# Fitting a minibinder to a helical face of a TerB family protein

The binder covered a mostly helical surface of a tellurite resistance TerB family protein from Rhodobacterales. Small side chains lined the middle of this surface, with hydrophobic patches on either side and charged residues around the rim. Nothing was tested at the bench: all structures and effects on binding are a model's predictions.

Target sequence: MALFSRLRSGGGAPDTTIARAVLAPAVLTMAADGSVDRAELVQLNNVCGFSPIFGPLGPETVTRLVNEILNDLSKRGPHEVITEAAGKLSPALRETAFCFAMRIAMADGVLDDGEKAALSGTATRLELAPETFGKIVDVVAMMQRPATA

Starting binder, 63 residues: PDFVEILRKFLKKLRKFGFVDPDDPEDVYFALRFFRADINIDDDDLAELSREDFMKAYREVNQ

Predicted complex (target, then binder):
């Protein structure tokens, strides 16, 4: 990390408040299936990399945010973490956050019961309209169809 | 079994998870979409379920 410190002054770190709030639902959902391993983190970074929110931050910053959110979840529980994140987000960005949570959770094509519960509770805490919720679920499912469909 | 009985069993299942609150009807309503196959509700029946009809059943289960 010393090389990165030389290239990026510690005083110039980007403001990550909104990005962290957008990312929290996805991290909760990943953690609900029992663990967040290296493969899941790579998948999260692949999904985030072309986003206007996360792309400018780079994968090292996104990984740091994931670890910060996981730490918060261990201390405060998912309801408080998601409710706080939702409070920092516009209605539009709450929808964006749920899109990321759905897309990342569906990366393997199957949701386990913990992920289903986390996504449903997240939708409530983000105050999603049922119609918007349904559209997001449907579109992500369409994106994740196997080649055999 | 009728929808009230299906919902009663579903609420017991949901109590196993730390993030979903079965005492919050919005959590339950959203969760039906994800768990429909697990509780044997087909997509047509779920699509016909109005919010009002859901709430009537939910209140009945919790009386």
């Amino acid at each position: 990390m010393a090389l990165f410190s030389r290239l990026r002054s510690g005083g110039g770190a980007p403001d990550t408040t909104i990005a962290r709030a957008v990312l929290a639902p996805a991290v909760l959902t990943m953690a609900a299936d029992g663990s967040v391993d290296r493969a899941e983190l790579v998948q999260l970074n692949n999904v985030c990399g072309f986003s206007p929110i996360f792309g400018p931050l780079g994968p090292e910053t996104v990984t740091r945010l994931v670890n910060e959110i996981l730490n918060d979840l261990s201390k405060r529980g998912p309801h408080e973490v998601i409710t706080e994140a939702a409070g920092k987000l516009s209605p539009a960005l709450r929808e964006t956050a749920f899109c990321f949570a759905m897309r990342i959770a569906m990366a393997d094509g199957v949701l386990d019961d913990g992920e289903k519960a986390a996504l449903s509770g997240t939708a409530t805490r983000l105050e999603l309209a049922p119609e918007t919720f349904g559209k997001i679920v449907d579109v992500v499912a369409m994106m994740q169809r196997p080649a055999t469909a | 079994p009728d929808f009230v009985e299906i919902l009663r069993k579903f609420l017991k299942k949901l109590r196993k998870f730390g993030f979903v609150d079965p005492d919050d009807p919005e959590d339950v309503y959203f969760a039906l979409r994800f768990f429909r196959a697990d509780i044997n509700i087909d997509d047509d029946d779920l699509a016909e379920l109005s919010r009002e009809d859901f709430m009537k059943a939910y209140r009945e289960v919790n009386q």

Every mutation was made in the binder, on top of the best design so far, the current lead.

## Candidate 1: Gly18→Pro/Glu26→Arg

With Gly18→Pro/Glu26→Arg, predicted binding was greatly improved, and both mutations were kept. In the binder's first loop, Gly18 had grazed target His79, while proline made no lasting contact. In helix 2, Arg26 lay against target Thr124, as glutamate had. The contacts do not explain the gain, though proline may have stiffened the loop, and arginine may have better suited the nearby target Glu127.

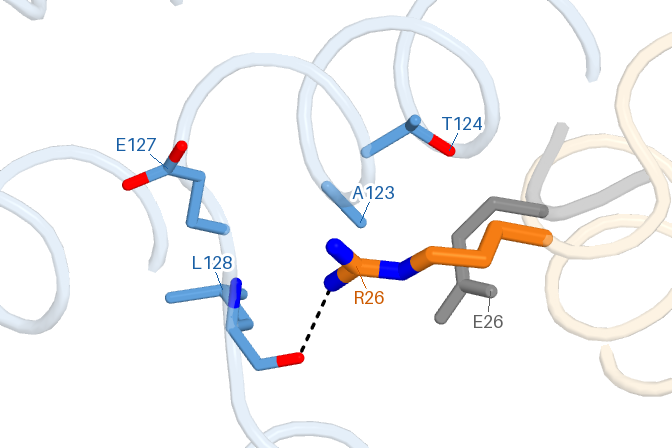
Glu26→Arg near target Thr124 and Glu127, with the old side chain gray, the new one orange and target residues blue. Each close-up shows one of several predicted models, with close polar atoms joined by dashes; the text follows the consensus of the predictions, so the two can differ.

## Candidate 2: Phe17→Leu

Phe17→Leu made the design more likely to bind, by the model, and was carried forward. This loop residue still touched target Asp113 and Ala117 but let go of Gly114. Binder Phe34 gained a backbone hydrogen bond to target Lys116, while binder Asp27 lost some packing. The smaller leucine perhaps let the binder settle more comfortably on this shallow patch.

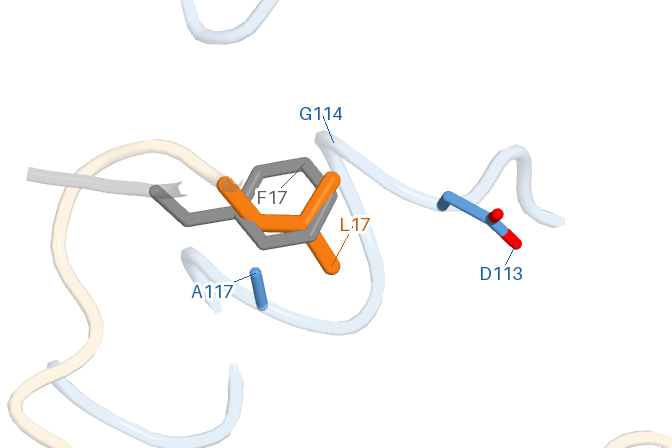
Phe17→Leu beside target Asp113, Gly114 and Ala117.

## Candidate 3: Phe19→Leu/Phe35→Val

Phe19→Leu/Phe35→Val was predicted to destabilize the complex severely and was discarded. The model could no longer place the binder reliably. The loop's Phe19 had filled a pocket formed by target Leu28, Pro78, His79, Ile82, Ala118, Gly121 and Thr122, while Phe35 in helix 2 had covered target Asp113 and Lys116. Shrinking both probably removed too much hydrophobic contact.

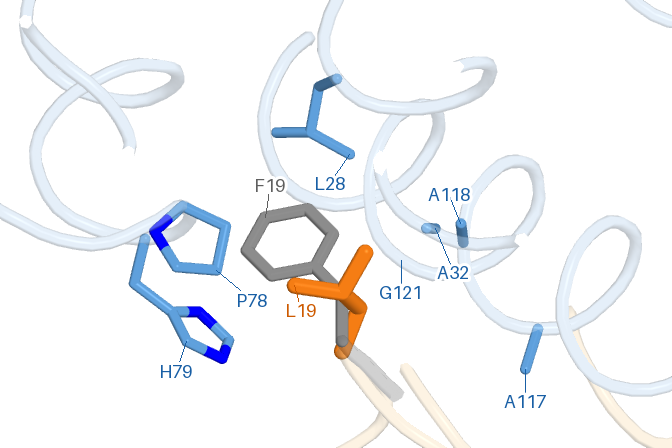
Phe19→Leu among target Leu28, Pro78, His79 and Ala118.

## Candidate 4: Phe19→Met/Asp27→Ala

Predicted binding was reduced by Phe19→Met/Asp27→Ala, so the current lead stood. Methionine reached only target Leu28, Pro78 and Ala118, apparently filling the pocket less fully than the ring. In helix 2, Ala27 touched target Thr124 but gave up aspartate's hydrogen bonds to it and the salt bridge to target Arg125. Either loss could have been responsible.

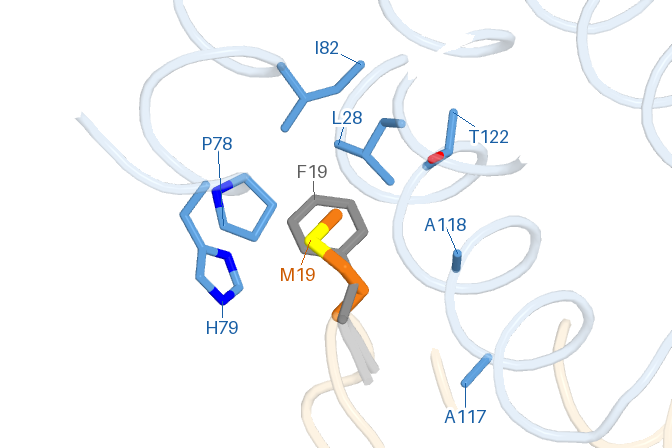
Phe19→Met among target Leu28, Pro78, Ile82 and Ala118.

## Candidate 5: Lys16→Ser/Asp24→Asn

Lys16→Ser/Asp24→Asn left predicted binding essentially unchanged and was not adopted. Binder position 16, in helix 1, stayed off the target, and the loop's Asn24 only brushed target Thr124 and Arg125, like the aspartate before it. A new hydrogen bond from binder Arg26 to the backbone of target Leu128 brought no evident benefit.

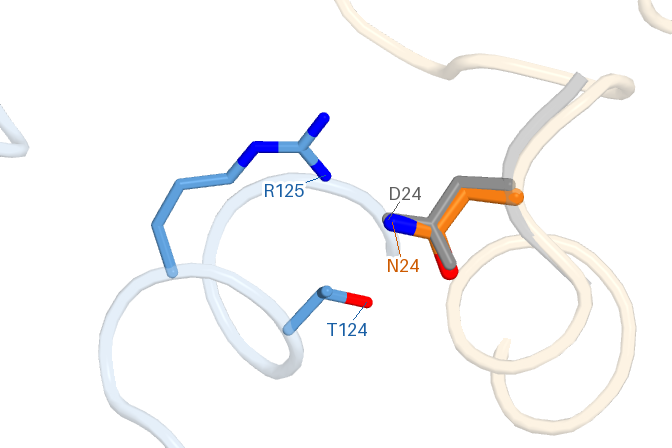
Asp24→Asn beside target Thr124 and Arg125.

## Candidate 6: Phe3→Tyr/Lys12→Glu

Phe3→Tyr/Lys12→Glu was predicted to stabilize the complex and became the current lead. Neither helix 1 position held a contact with the target, before or after. Binder Asp24 gained a salt bridge to target Arg125, suggesting an indirect effect through the binder's fold or charge.

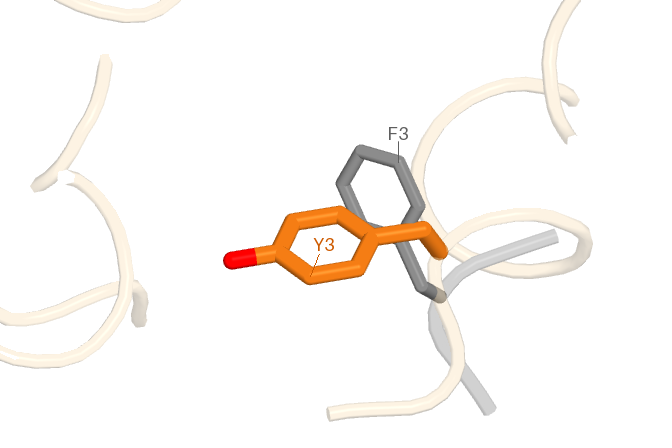
Phe3→Tyr, with no target residue close enough to draw.

## Candidate 7: Phe30→Met/Phe35→Tyr

The Phe30→Met/Phe35→Tyr design was far less likely to bind, by the model, and was dropped. In helix 2, Phe30 had lain across target Ser120, Ala123, Thr124 and Phe133; methionine traded Thr124 for Pro130. Tyr35 hydrogen-bonded to the target backbone at Asp113 and Ala117, but binder Phe19 lost target Ile82, and binder Asp27 lost its backbone hydrogen bond to target Thr124. The binder seems to have shifted at the expense of established contacts.

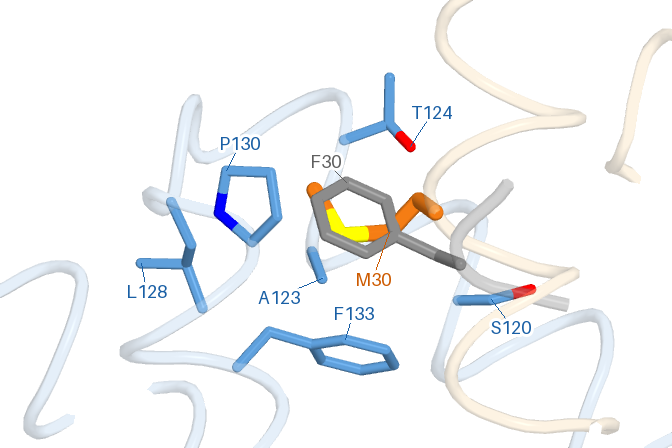
Phe30→Met near target Ser120, Thr124, Pro130 and Phe133.

## Candidate 8: Val20→Leu/Phe30→Leu

After Val20→Leu/Phe30→Leu, predicted binding fell sharply, and neither mutation was retained. The loop's Leu20 extended valine's contact with target Ala117 to Ser120. Leu30 lost target Ser120 and Thr124 while picking up Pro130, and binder Phe19 again slipped off target Ile82. A flat ring may span this surface better than a branched chain, although Leu20 could also have contributed.

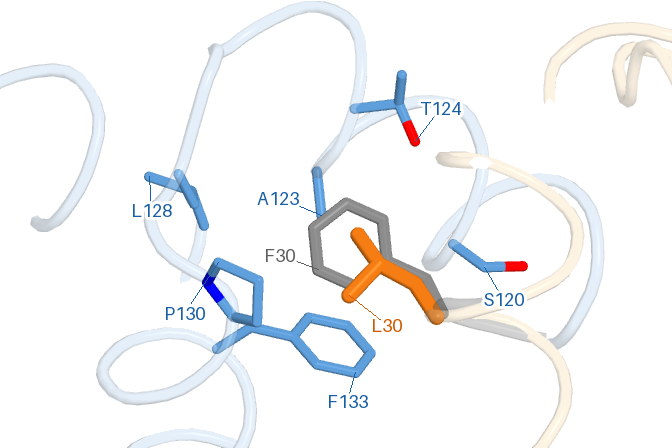
Phe30→Leu near target Ala123, Thr124, Pro130 and Phe133.

## Candidate 9: Asp27→Thr/Arg33→Val

Asp27→Thr/Arg33→Val was predicted to be strongly destabilizing and was set aside. Thr27 preserved the hydrogen bonds to target Thr124, and Val33 still touched target Phe133. However, the salt bridges from these helix 2 positions to target Arg125 and Asp138, respectively, disappeared. Charge pairing probably mattered, though both β-branched replacements may also have weakened the helix.

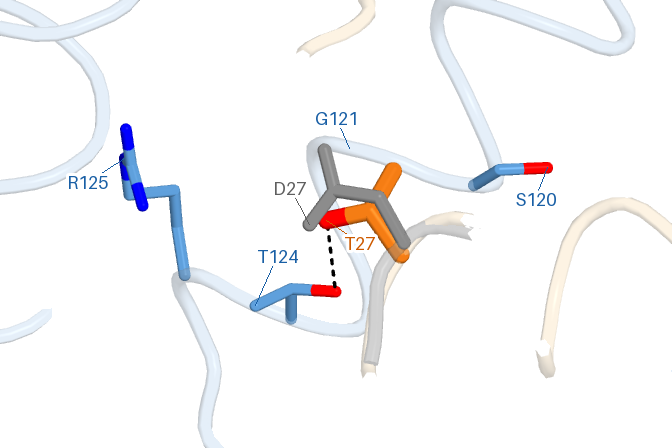
Asp27→Thr beside target Ser120, Thr124 and Arg125.

## Candidate 10: Arg26→Lys/Phe30→Tyr

Arg26→Lys/Phe30→Tyr reduced predicted binding, leaving the current lead in place. Lys26 still rested on target Thr124. Tyr30 kept phenylalanine's contacts and added a hydrogen bond to the backbone of target Leu128, while binder Asp24 lost its salt bridge. The contacts give no clear explanation, though burying a hydroxyl can cost more than its hydrogen bond repays.

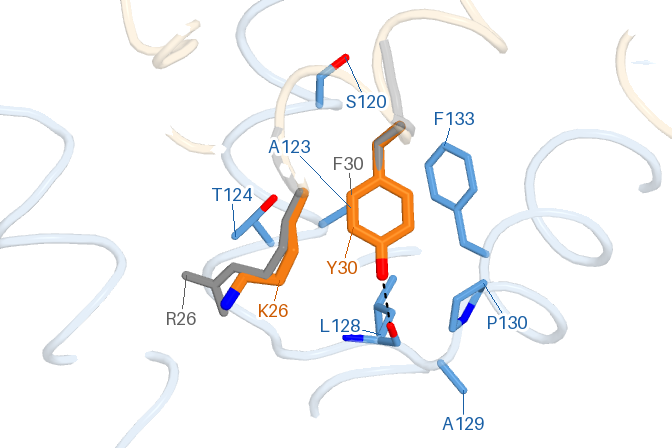
Arg26→Lys/Phe30→Tyr near target Thr124, Leu128 and Phe133.

## Candidate 11: Phe35→Glu

On its own, Phe35→Glu made binding much less likely, by the model, and was rejected. The ring had rested against target Asp113 and Lys116, whereas glutamate scarcely reached the lysine and formed no salt bridge. This site appears to need broad nonpolar contact, and target Asp113 may also have repelled the acid.

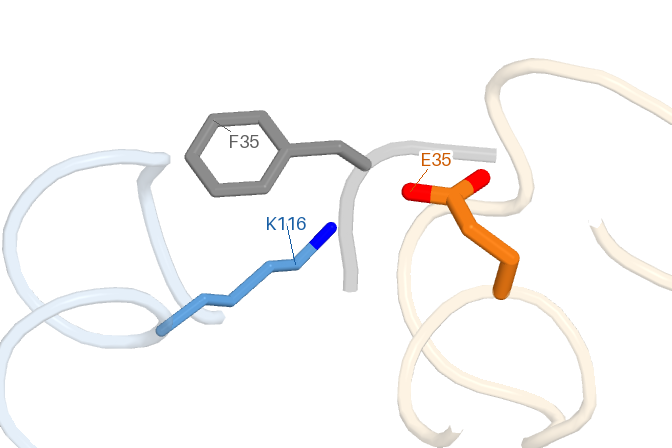
Phe35→Glu near target Lys116, with the old binder superimposed on the new pose.

## Candidate 12: Arg15→Lys/Arg33→Lys

Arg15→Lys/Arg33→Lys improved predicted binding and took over as the current lead. Binder position 15, in helix 1, remained off the interface. Lys33 kept arginine's contact with target Phe133 and salt bridge to Asp138, and also touched Val137. Binder Phe34 regained target Ser120, although binder Asp38 lost its salt bridge to target Lys116. Lysine's slimmer tip may have fitted better, but neither mutation was tested alone.

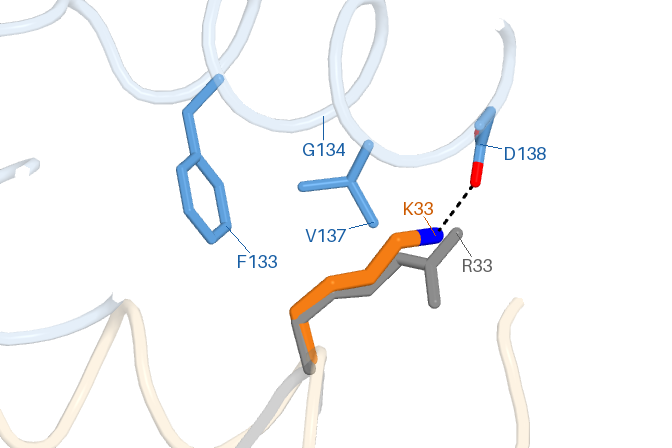
Arg33→Lys beside target Phe133, Val137 and Asp138.

## Candidate 13: Ile39→Val/Asn40→Gly

Ile39→Val/Asn40→Gly was predicted to be roughly neutral and was not kept. These residues, ending helix 2 and starting the next loop, engaged the target in neither form. The salt bridge between binder Asp24 and target Arg125 vanished, suggesting that it was dispensable.

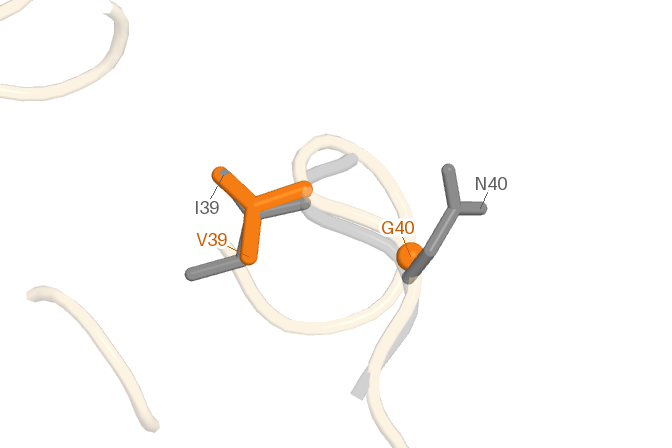
Ile39→Val/Asn40→Gly, with no target residue near enough to show.

## Candidate 14: Arg51→Tyr

With Arg51→Tyr, predicted binding was greatly reduced, and the arginine stayed. Neither side chain at this helix 4 position held a target contact. Elsewhere, binder Pro18 lost a contact it had acquired with target Gly114, and binder Asp38 recovered its salt bridge. These small changes do not explain the drop; the arginine may have supported the binder's fold.

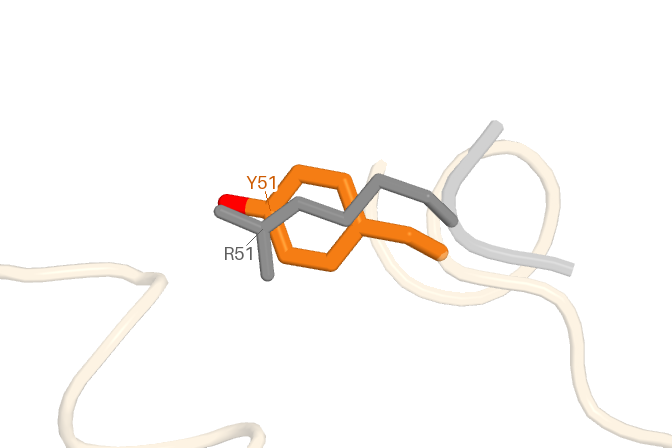
Arg51→Tyr, with no target residue within drawing distance.

## Candidate 15: Asp21→Trp

Asp21→Trp was predicted to destabilize the complex markedly and went no further. The loop aspartate had only skimmed target Arg125, yet with tryptophan the model found no dependable binding arrangement. The bulky ring may have crowded the interface or disturbed the loop carrying binder Phe19.

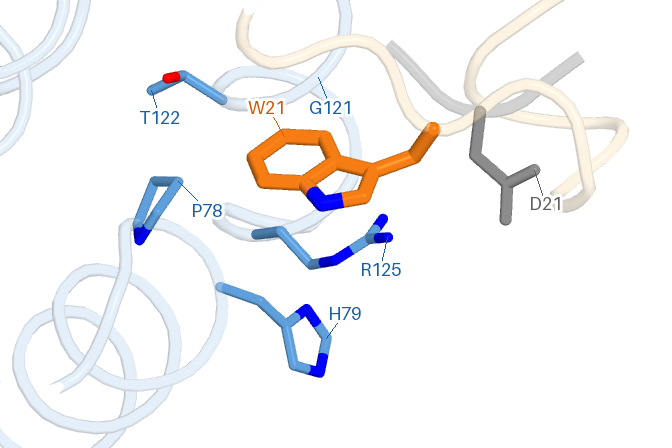
Asp21→Trp near target His79, Thr122 and Arg125.

## Candidate 16: Leu11→Lys/Lys16→Ser

Predicted binding hardly moved with Leu11→Lys/Lys16→Ser, and the current lead was retained. Both helix 1 positions stayed clear of the target. Binder Phe19 gained contact with target Arg125 while binder Phe34 lost target Ser120, apparently an even exchange.

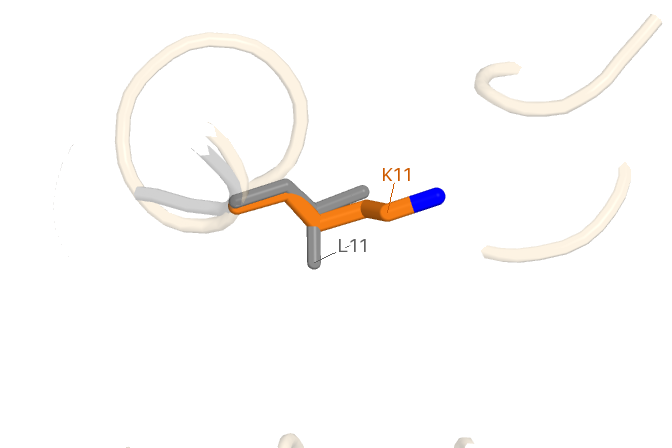
Leu11→Lys, with no target residue close enough to appear.

## The final design

Candidate 12 was the best overall, far more likely to bind than the starting design, by the model, and its interface was predicted with confidence. It carried Phe3→Tyr/Lys12→Glu/Arg15→Lys/Phe17→Leu/Gly18→Pro/Glu26→Arg/Arg33→Lys.

Final sequence: PDYVEILRKFLEKLKKLPFVDPDDPRDVYFALKFFRADINIDDDDLAELSREDFMKAYREVNQ

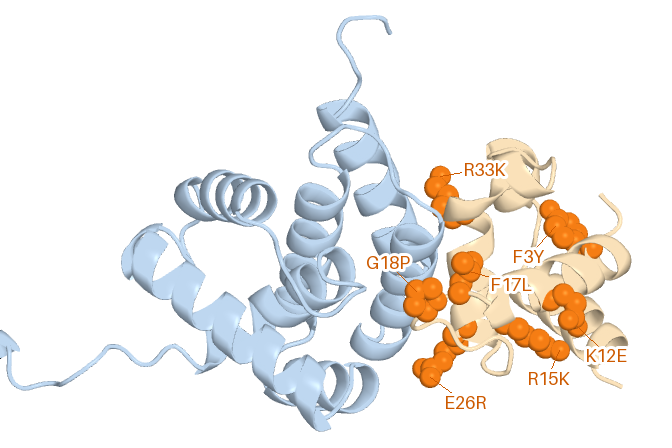
The final complex, with the target pale blue, the binder pale orange and side chains that differ from the start as orange spheres.

## What this target wants from a binder

The predictions favor a core of binder phenylalanines: Phe19 in the pocket around target Leu28 and Ile82, Phe30 across target Ala123 and Phe133, and Phe35 against target Asp113 and Lys116. Every candidate replacing one fared worse, even with tyrosine, although only Phe35 was changed alone. Binder Phe34, nestled among target Met102, Leu111, Leu119 and Val137, looked equally central but was never mutated.

Around this core, the model favored binder Asp27 facing target Thr124 and Arg125, and a long positive side chain at binder position 33 facing target Asp138. Binder Lys13 paired with target Asp113 but went untested. Leucine was preferred to phenylalanine at binder position 17, and Pro18 with Arg26 was favored as a pair.

The predictions argue against shrinking the aromatic anchors, removing the charges at binder positions 27 and 33, or placing an acid at 35 or a bulky ring at 21. They also favor keeping binder Arg51, even though it lay away from the interface.